# Sequence edits to a minibinder against L-rhamnose mutarotase

The starting design is a 74-residue helical minibinder that meets a bacterial L-rhamnose mutarotase through helices 2, 3 and 4 and its C-terminal tail. All structures and binding effects described here are computed, not measured in a laboratory.

Target sequence: MKRYTLALDLKEDPALISEYEYWHRAENGWPEIKKSIEEAGIANMEIYRTGNRLFMIMETEDHFTFEQKSKMDASNTRVQEWEQLMWKFQQPLPWAQEGEKWIMMNKIFELHP

Starting binder sequence: DEEEEAEEMERLYEYGARRSSPRARELLRLYYKIFLKALARGDEGYYRSILAAFRYLKKTGDEEALATRLAQPQ

A model of the two together, with the target as the first chain:
Amino acid sequence: MKRYTLALDLKEDPALISEYEYWHRAENGWPEIKKSIEEAGIANMEIYRTGNRLFMIMETEDHFTFEQKSKMDASNTRVQEWEQLMWKFQQPLPWAQEGEKWIMMNKIFELHP
Amino acid sequence: DEEEEAEEMERLYEYGARRSSPRARELLRLYYKIFLKALARGDEGYYRSILAAFRYLKKTGDEEALATRLAQPQ
Repeated sequence: MKRYTLALDLKEDPALISEYEYWHRAENGWPEIKKSIEEAGIANMEIYRTGNRLFMIMETEDHFTFEQKSKMDASNTRVQEWEQLMWKFQQPLPWAQEGEKWIMMNKIFELHP
Repeated sequence: DEEEEAEEMERLYEYGARRSSPRARELLRLYYKIFLKALARGDEGYYRSILAAFRYLKKTGDEEALATRLAQPQ
């Protein structure tokens, strides 16, 4: 089991933030996106929000790679449509390079190394 | 502008296709097609994120980072 932590912002518009959360409620999400995540070997995924800041934690099976997920996404039109929709709401972090979205976070403390 | 970004992307694709491992070359080919579709639709955030991933590959040679940037979750 591997763990990844990522950060991103939402645009600072209450209506857009509400709509982003709407699409992430279980009854409103796209079934094809959930299926694509599971098929890529992602065992769990959680997104947390405070203000416009998002935190994601992903737990993956050991065989998971971002390379394989990228290839699966490239052949999945619904994933590409979802990515297009997400850009409506998302805002790169202030230190993000051009075009970056979710940014991997560095672990800086561990109680039990 | 859009035209300059399209020309840059073509050069980045040609550069990456000549220098990358077979696995990375396949990713470049697939995402170059997606870039062109997104560009035609005016999906600025999307096609610029792909462009940025290709720029990063050229700067660093880091094929794992390419995949991570292209596999954007949620």

Binder helix 2 lies along the target's helical surface at E67, S70, K71, A74 and Q80. Helix 3 runs from target Q80 and W87 to the loop carrying E98 and G99, while helix 4 rests against target F66 and reaches E100. The tail extends toward target M45, I47, M56, M58 and W102. Edits always refer to binder residues, and each mutant is made from the best design so far.

## 1. T68→R

Binder T68, in helix 4, rests against target F66. After T68→R, the binder is predicted to hold the target more tightly than the starting design does, and the edit is carried forward.

The arginine keeps the F66 contact. Binder Q72 shifts from target K101 onto W102, and binder A67 and A71 lose backbone hydrogen bonds to target S70. The longer side chain may reseat helix 4, but these contacts do not clearly explain the gain.

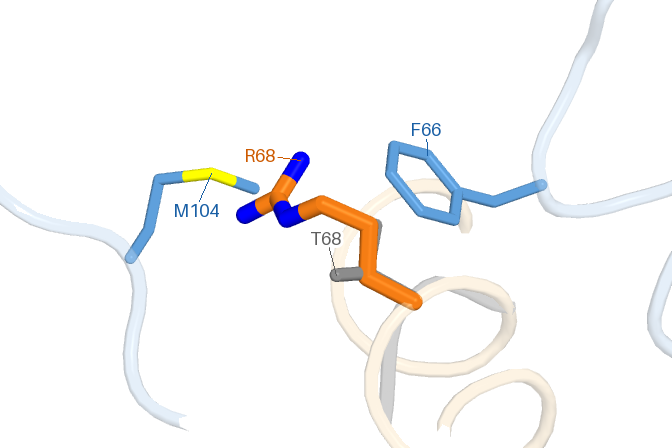
T68→R beside target F66 and M104, with the old side chain gray, the new one orange and target residues blue. Throughout, dashed lines are the polar contacts of just the one model drawn; the discussion ignores those that don't recur across predictions.

## 2. P73→N

In the best design so far, tail residue P73 only grazes target K69, D73 and E83. Predicted affinity for P73→N stays about the same, and proline is retained.

The asparagine hydrogen-bonds to target D73, touches E83 and bonds through its backbone to W82. These bonds may merely repay the cost of shedding water and losing proline's rigidity.

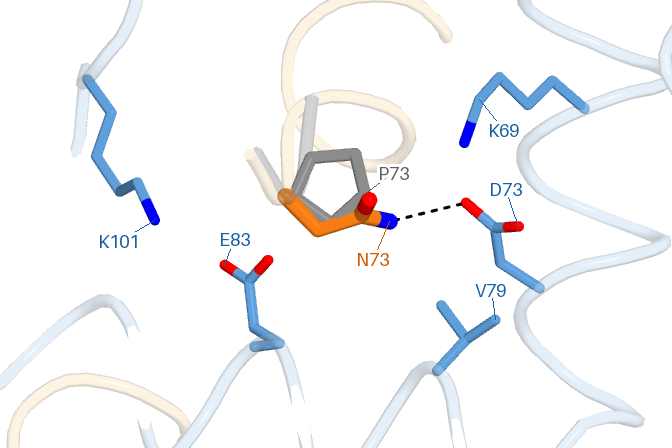
P73→N with target K69, D73, V79, E83 and K101.

## 3. R23→K + L30→R + L70→R

In helix 2, R23 forms a salt bridge with target E67, and L30 lies against target K71 and A74. L70, in helix 4, brushes target S70. The combination is predicted to be strongly unfavorable and is dropped.

The mutant has no reliably modelled position on the target. Arginine at binder position 30 would put a positive charge on a nonpolar contact beside target K71, a plausible cause, although no edit is isolated.

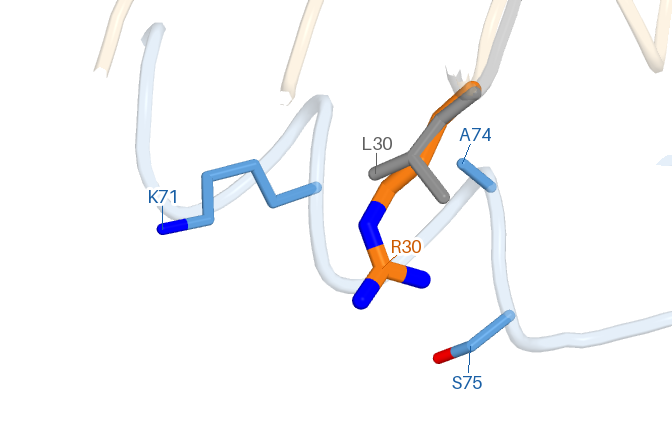
L30→R, overlaid on the earlier design's pose, with target K71, A74 and S75.

## 4. I34→S + R68→W + R69→H

I34, in helix 2, contacts target A74 and Q80. In helix 4, R68 touches target F66, while R69 hydrogen-bonds to target Q97 and pairs with E100. We would expect this mutant to bind far more weakly than the best design so far, and it is discarded.

Its placement is too uncertain to assign contacts. Serine gives up nonpolar surface, tryptophan adds bulk, and histidine lacks arginine's reach and dependable charge. Any of these could contribute.

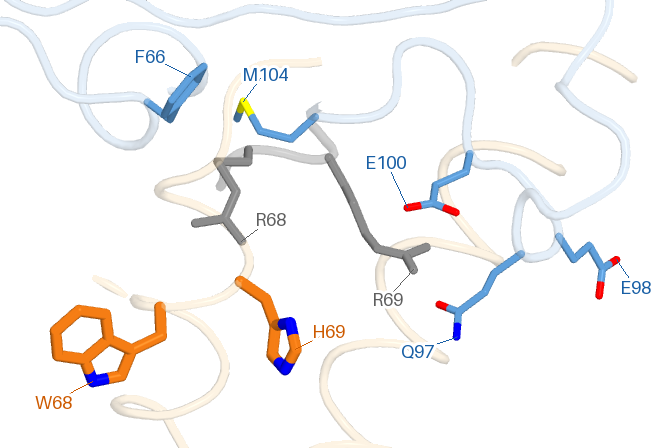
R68→W + R69→H, overlaid on the earlier design's pose, with target F66, Q97, E98, E100 and M104.

## 5. R23→M

This edit takes R23, the salt-bridge partner of target E67, on its own. In the model, R23→M behaves as a binder equivalent to the best design so far, so arginine stays.

Methionine makes only glancing contact with target E67 and K71. The salt bridge evidently adds little, as is common for ion pairs that compete with water.

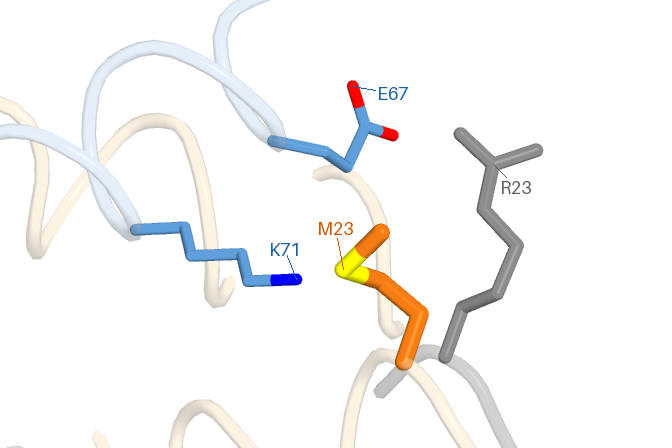
R23→M with target E67 and K71.

## 6. R69→E

Binder R69 links helix 4 to the target loop through Q97 and E100. The affinity of R69→E is estimated to be far lower than that of the best design so far, and the edit is rejected.

No dependable complex emerges. Glutamate would face target E98 and E100, so charge repulsion is a likely cause. The loss with histidine here in mutant 4 is consistent with a preference for arginine, though other edits accompanied it.

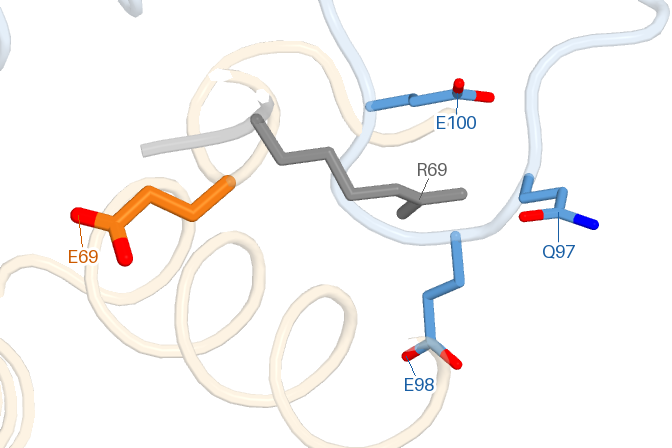
R69→E, overlaid on the earlier design's pose, with target Q97, E98 and E100.

## 7. R23→S + Q74→V

R23 pairs with target E67. The terminal Q74 lies against target M45 and M56, and its backbone bonds to target Y20 and Q90. After both edits, the binder is predicted to hold on about as tightly as the best design so far, and neither is kept.

The serine hydrogen-bonds to target E67 and K71. The valine contacts target M45 and I47, with backbone bonds to Q90 and W102, while binder Q72 loses its packing against W102. Valine plausibly suits this nonpolar site, but the pair brings no net gain.

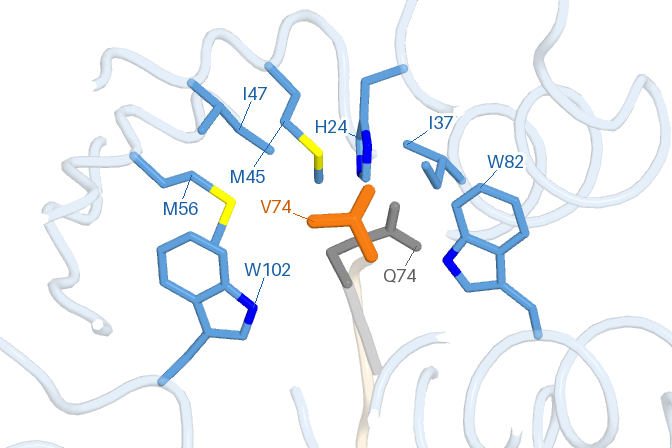
Q74→V with target H24, I37, M45, I47, M56, W82 and W102.

## 8. R55→Q

R55, in helix 3, forms a salt bridge with target E98. Predicted affinity for R55→Q is essentially unchanged, and arginine remains.

The glutamine finds no lasting partner. Packing also lapses between binder S49 and target G99, and between binder Q72 and target W102. Like the ion pair at binder position 23, this one appears dispensable.

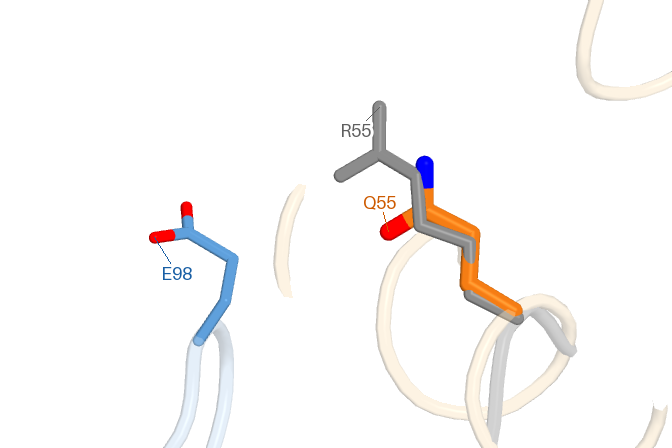
R55→Q with target E98.

## 9. R68→W

Binder R68 contacts target F66. Tryptophan here is predicted to have no appreciable effect on binding and is not adopted.

The ring reaches target L6, F66, W102 and M104, and binder Q72 regains contact with target K101. The contacts do not explain why this broader packing brings no benefit. Since R68→W is tolerated alone, the loss in mutant 4 probably involves I34→S, R69→H or both.

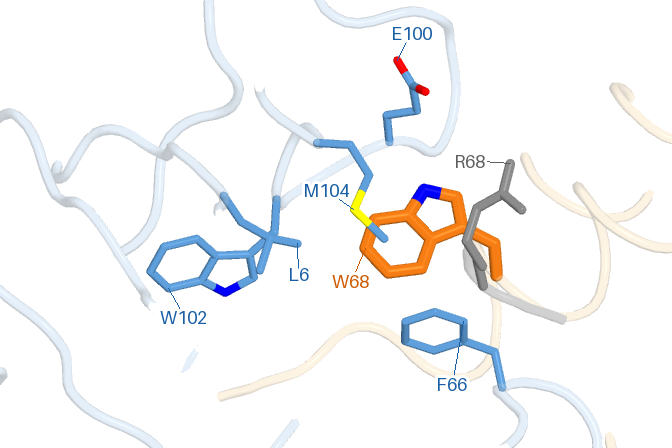
R68→W with target L6, F66, E100, W102 and M104.

## 10. L30→I + S49→N + Q74→S

L30 covers target K71 and A74, S49 in helix 3 sits against target W87 and G99, and Q74 touches target M45 and M56. Binding is expected to be much weaker than for the best design so far, and the mutant is set aside.

The model cannot settle on a binding position. Isoleucine alters the shape of a helix contact, asparagine may crowd the target loop, and serine offers the methionines little surface. Their contributions cannot be separated.

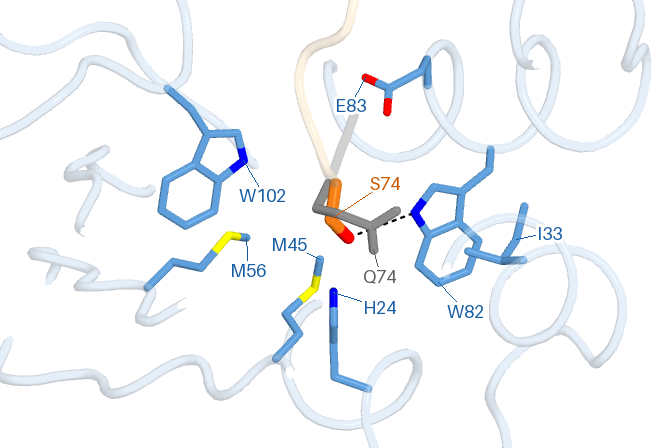
Q74→S with target H24, I33, M45, M56, W82, E83 and W102.

## 11. E26→Y + Y31→F

In helix 2, E26 forms a salt bridge with target K71. Y31 lies against target S70 and A74 and hydrogen-bonds to the S70 backbone. The mutant behaves as a severely compromised binder in the prediction and is not kept.

No trustworthy arrangement of the complex is found. The edits remove both an acidic charge and a hydrogen-bonding hydroxyl, and either or both may be needed to position helix 2.

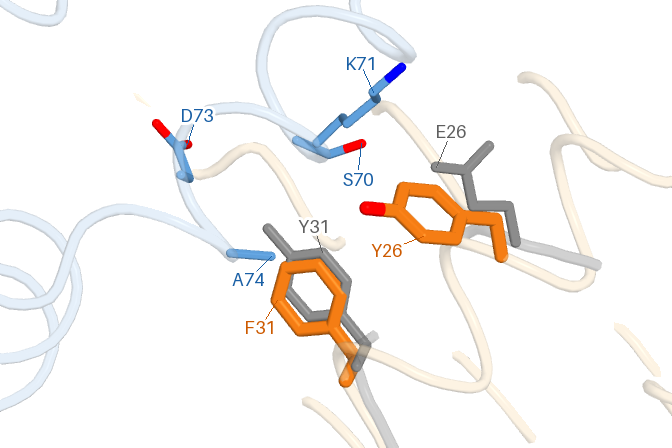
E26→Y + Y31→F with target S70, K71, D73 and A74.

## 12. A52→S + P73→E

A52, in helix 3, touches target E98, while P73 skims target K69, D73 and E83. The mutant's affinity is estimated to be close to that of the best design so far, which stays in place.

The serine hydrogen-bonds to the backbone of target E98, and the glutamate lies against target W102. Together with mutant 2, this suggests that binder position 73 is permissive.

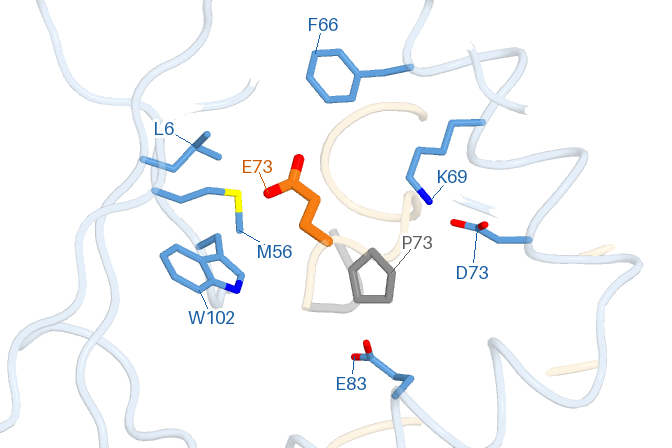
P73→E with target L6, M56, F66, K69, D73, E83 and W102.

## 13. I34→V + Y46→M

I34 contacts target A74 and Q80, and Y46, in helix 3, contacts target Q80 and E83. After these edits, the binder is predicted to hold the target far more tightly than the best design so far does. Both are carried forward.

The valine retains target A74 and the methionine retains Q80. Binder S49 trades its packing against target W87 and G99 for a hydrogen bond to the G99 backbone, and binder R69 loses its salt bridge with target E100. Smaller side chains may let the helices settle better around target Q80, but the contacts alone do not account for the gain, and neither edit is isolated.

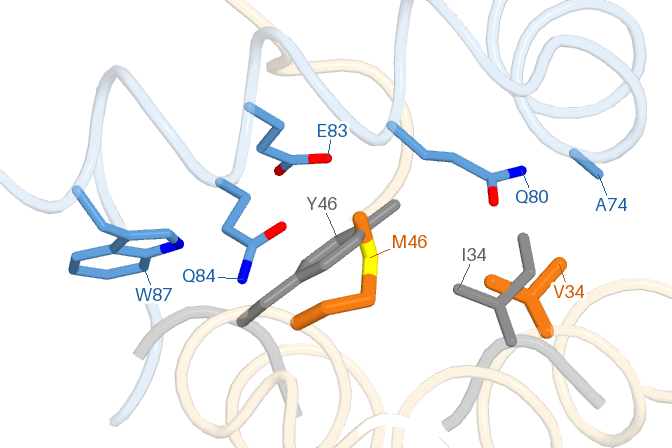
I34→V + Y46→M with target A74, Q80, E83, Q84 and W87.

## 14. R23→S + D43→Q + Q72→I

R23 now simply rests against target E67, and loop residue D43 touches target Q84. In the tail, Q72 contacts target W102 and hydrogen-bonds to its backbone. Predicted affinity goes up, and all three edits are kept.

The isoleucine nestles among target L6, M56, F66 and W102. The serine hydrogen-bonds to target E67 and K71, and the glutamine keeps the Q84 contact. Binder V34 and K37 now engage target Q80, and binder M46 reaches Q84. Binder S49 loses its bond to target G99, and binder Y56 loosens from target Q97.

Filling a hydrophobic site with isoleucine is a plausible source of the gain, especially as R23→S was part of the neutral mutant 7, but the credit belongs to the set.

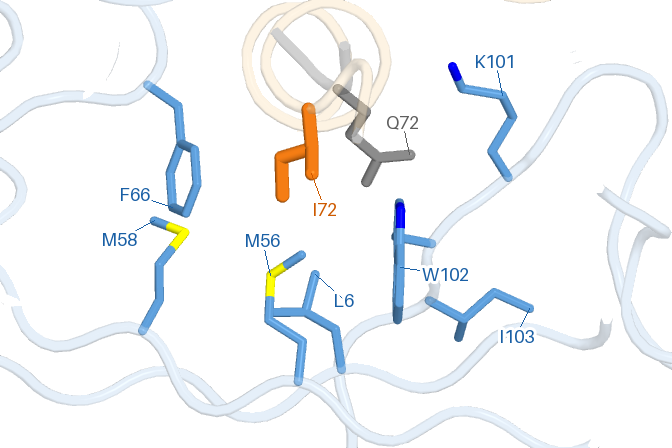
Q72→I with target L6, M56, M58, F66, K101, W102 and I103.

## 15. M46→E

Binder M46 lies against target Q80 and Q84. M46→E is predicted to be highly unfavorable, and methionine is retained.

The glutamate only grazes target Q80, E83, Q84 and W87. Binder V34 and K37 lose hold of Q80, although binder S49 regains its bond to target G99. A negative charge near target E83 probably disrupts a site that accepts uncharged tyrosine or methionine.

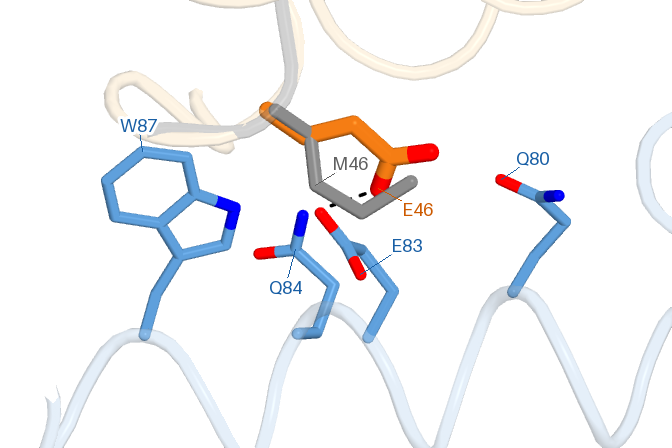
M46→E with target Q80, E83, Q84 and W87.

## 16. L27→A + R55→K + Y56→I

L27, in helix 2, covers target S70 and K71. In helix 3, R55 pairs with target E98 and Y56 brushes target Q97. We would expect weaker binding than for the best design so far, and the edits are dropped.

The alanine touches only target K71, while the lysine and isoleucine make marginal contact with E98 and Q97, respectively. Binder S23 loses its backbone bond to target K71, and binder M46 gains target W87. Because the E98 salt bridge was dispensable in mutant 8, lost leucine packing is a likelier cause, though untested alone.

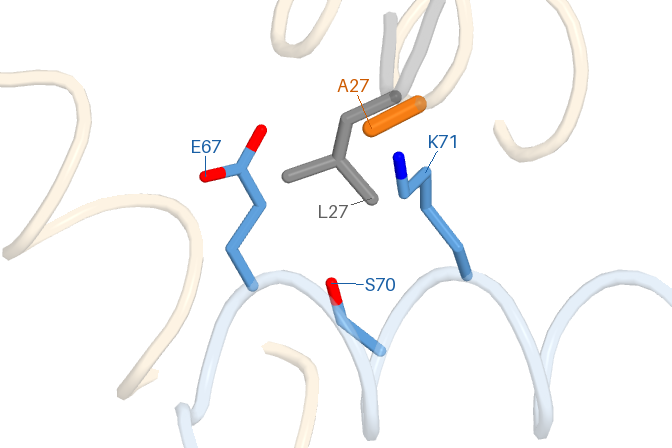
L27→A with target E67, S70 and K71.

## 17. A24→E

A24, in helix 2, lies just within reach of target E67. In the model, A24→E behaves as a binder equivalent to the best design so far, and alanine stays.

The glutamate remains equally peripheral, which probably lets it avoid the like charge of target E67. Binder P73 gains a backbone bond to target W82, and binder I72 loses target L6.

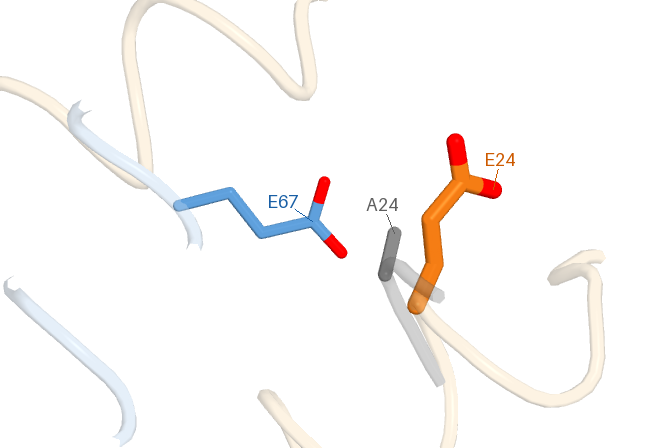
A24→E with target E67.

## The final design and what the target favors

The best design overall is mutant 14, carrying R23→S + I34→V + D43→Q + Y46→M + T68→R + Q72→I. Its interface is modelled with confidence, and it is predicted to bind far better than the starting design.

Final binder sequence: DEEEEAEEMERLYEYGARRSSPSARELLRLYYKVFLKALARGQEGMYRSILAAFRYLKKTGDEEALARRLAIPQ

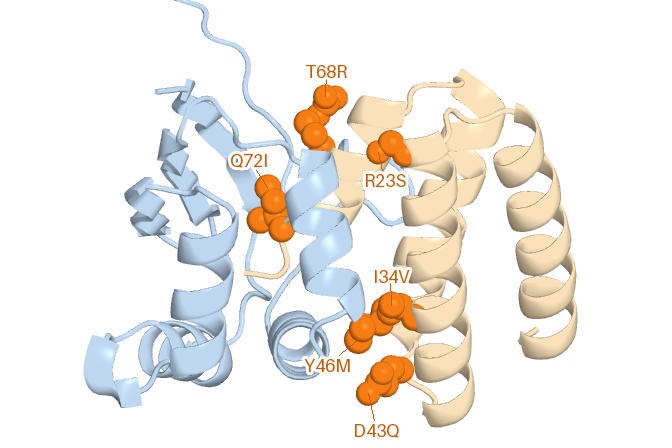
The final complex, with the target pale blue, the binder pale orange and side chains that differ from the start as orange spheres.

The predictions favor modest nonpolar side chains against the target's helical face: valine at binder position 34 with methionine at 46, around target A74, Q80 and Q84. They also favor keeping binder E26, L27, L30 and Y31 against target S70, K71 and A74, although these residues were changed only in combinations.

In helix 4, the predictions favor arginine at binder position 69, facing the acidic target loop, and a long side chain at 68 against target F66, where arginine and tryptophan perform alike. Isoleucine at binder position 72 appears to suit the hydrophobic site formed by target L6, M56, F66 and W102.

Binder positions 23, 24, 55 and 73 tolerate change, and added polar contacts do not by themselves ensure a predicted gain. The clearest thing to avoid is negative charge at binder position 46 or 69, where it faces target glutamates.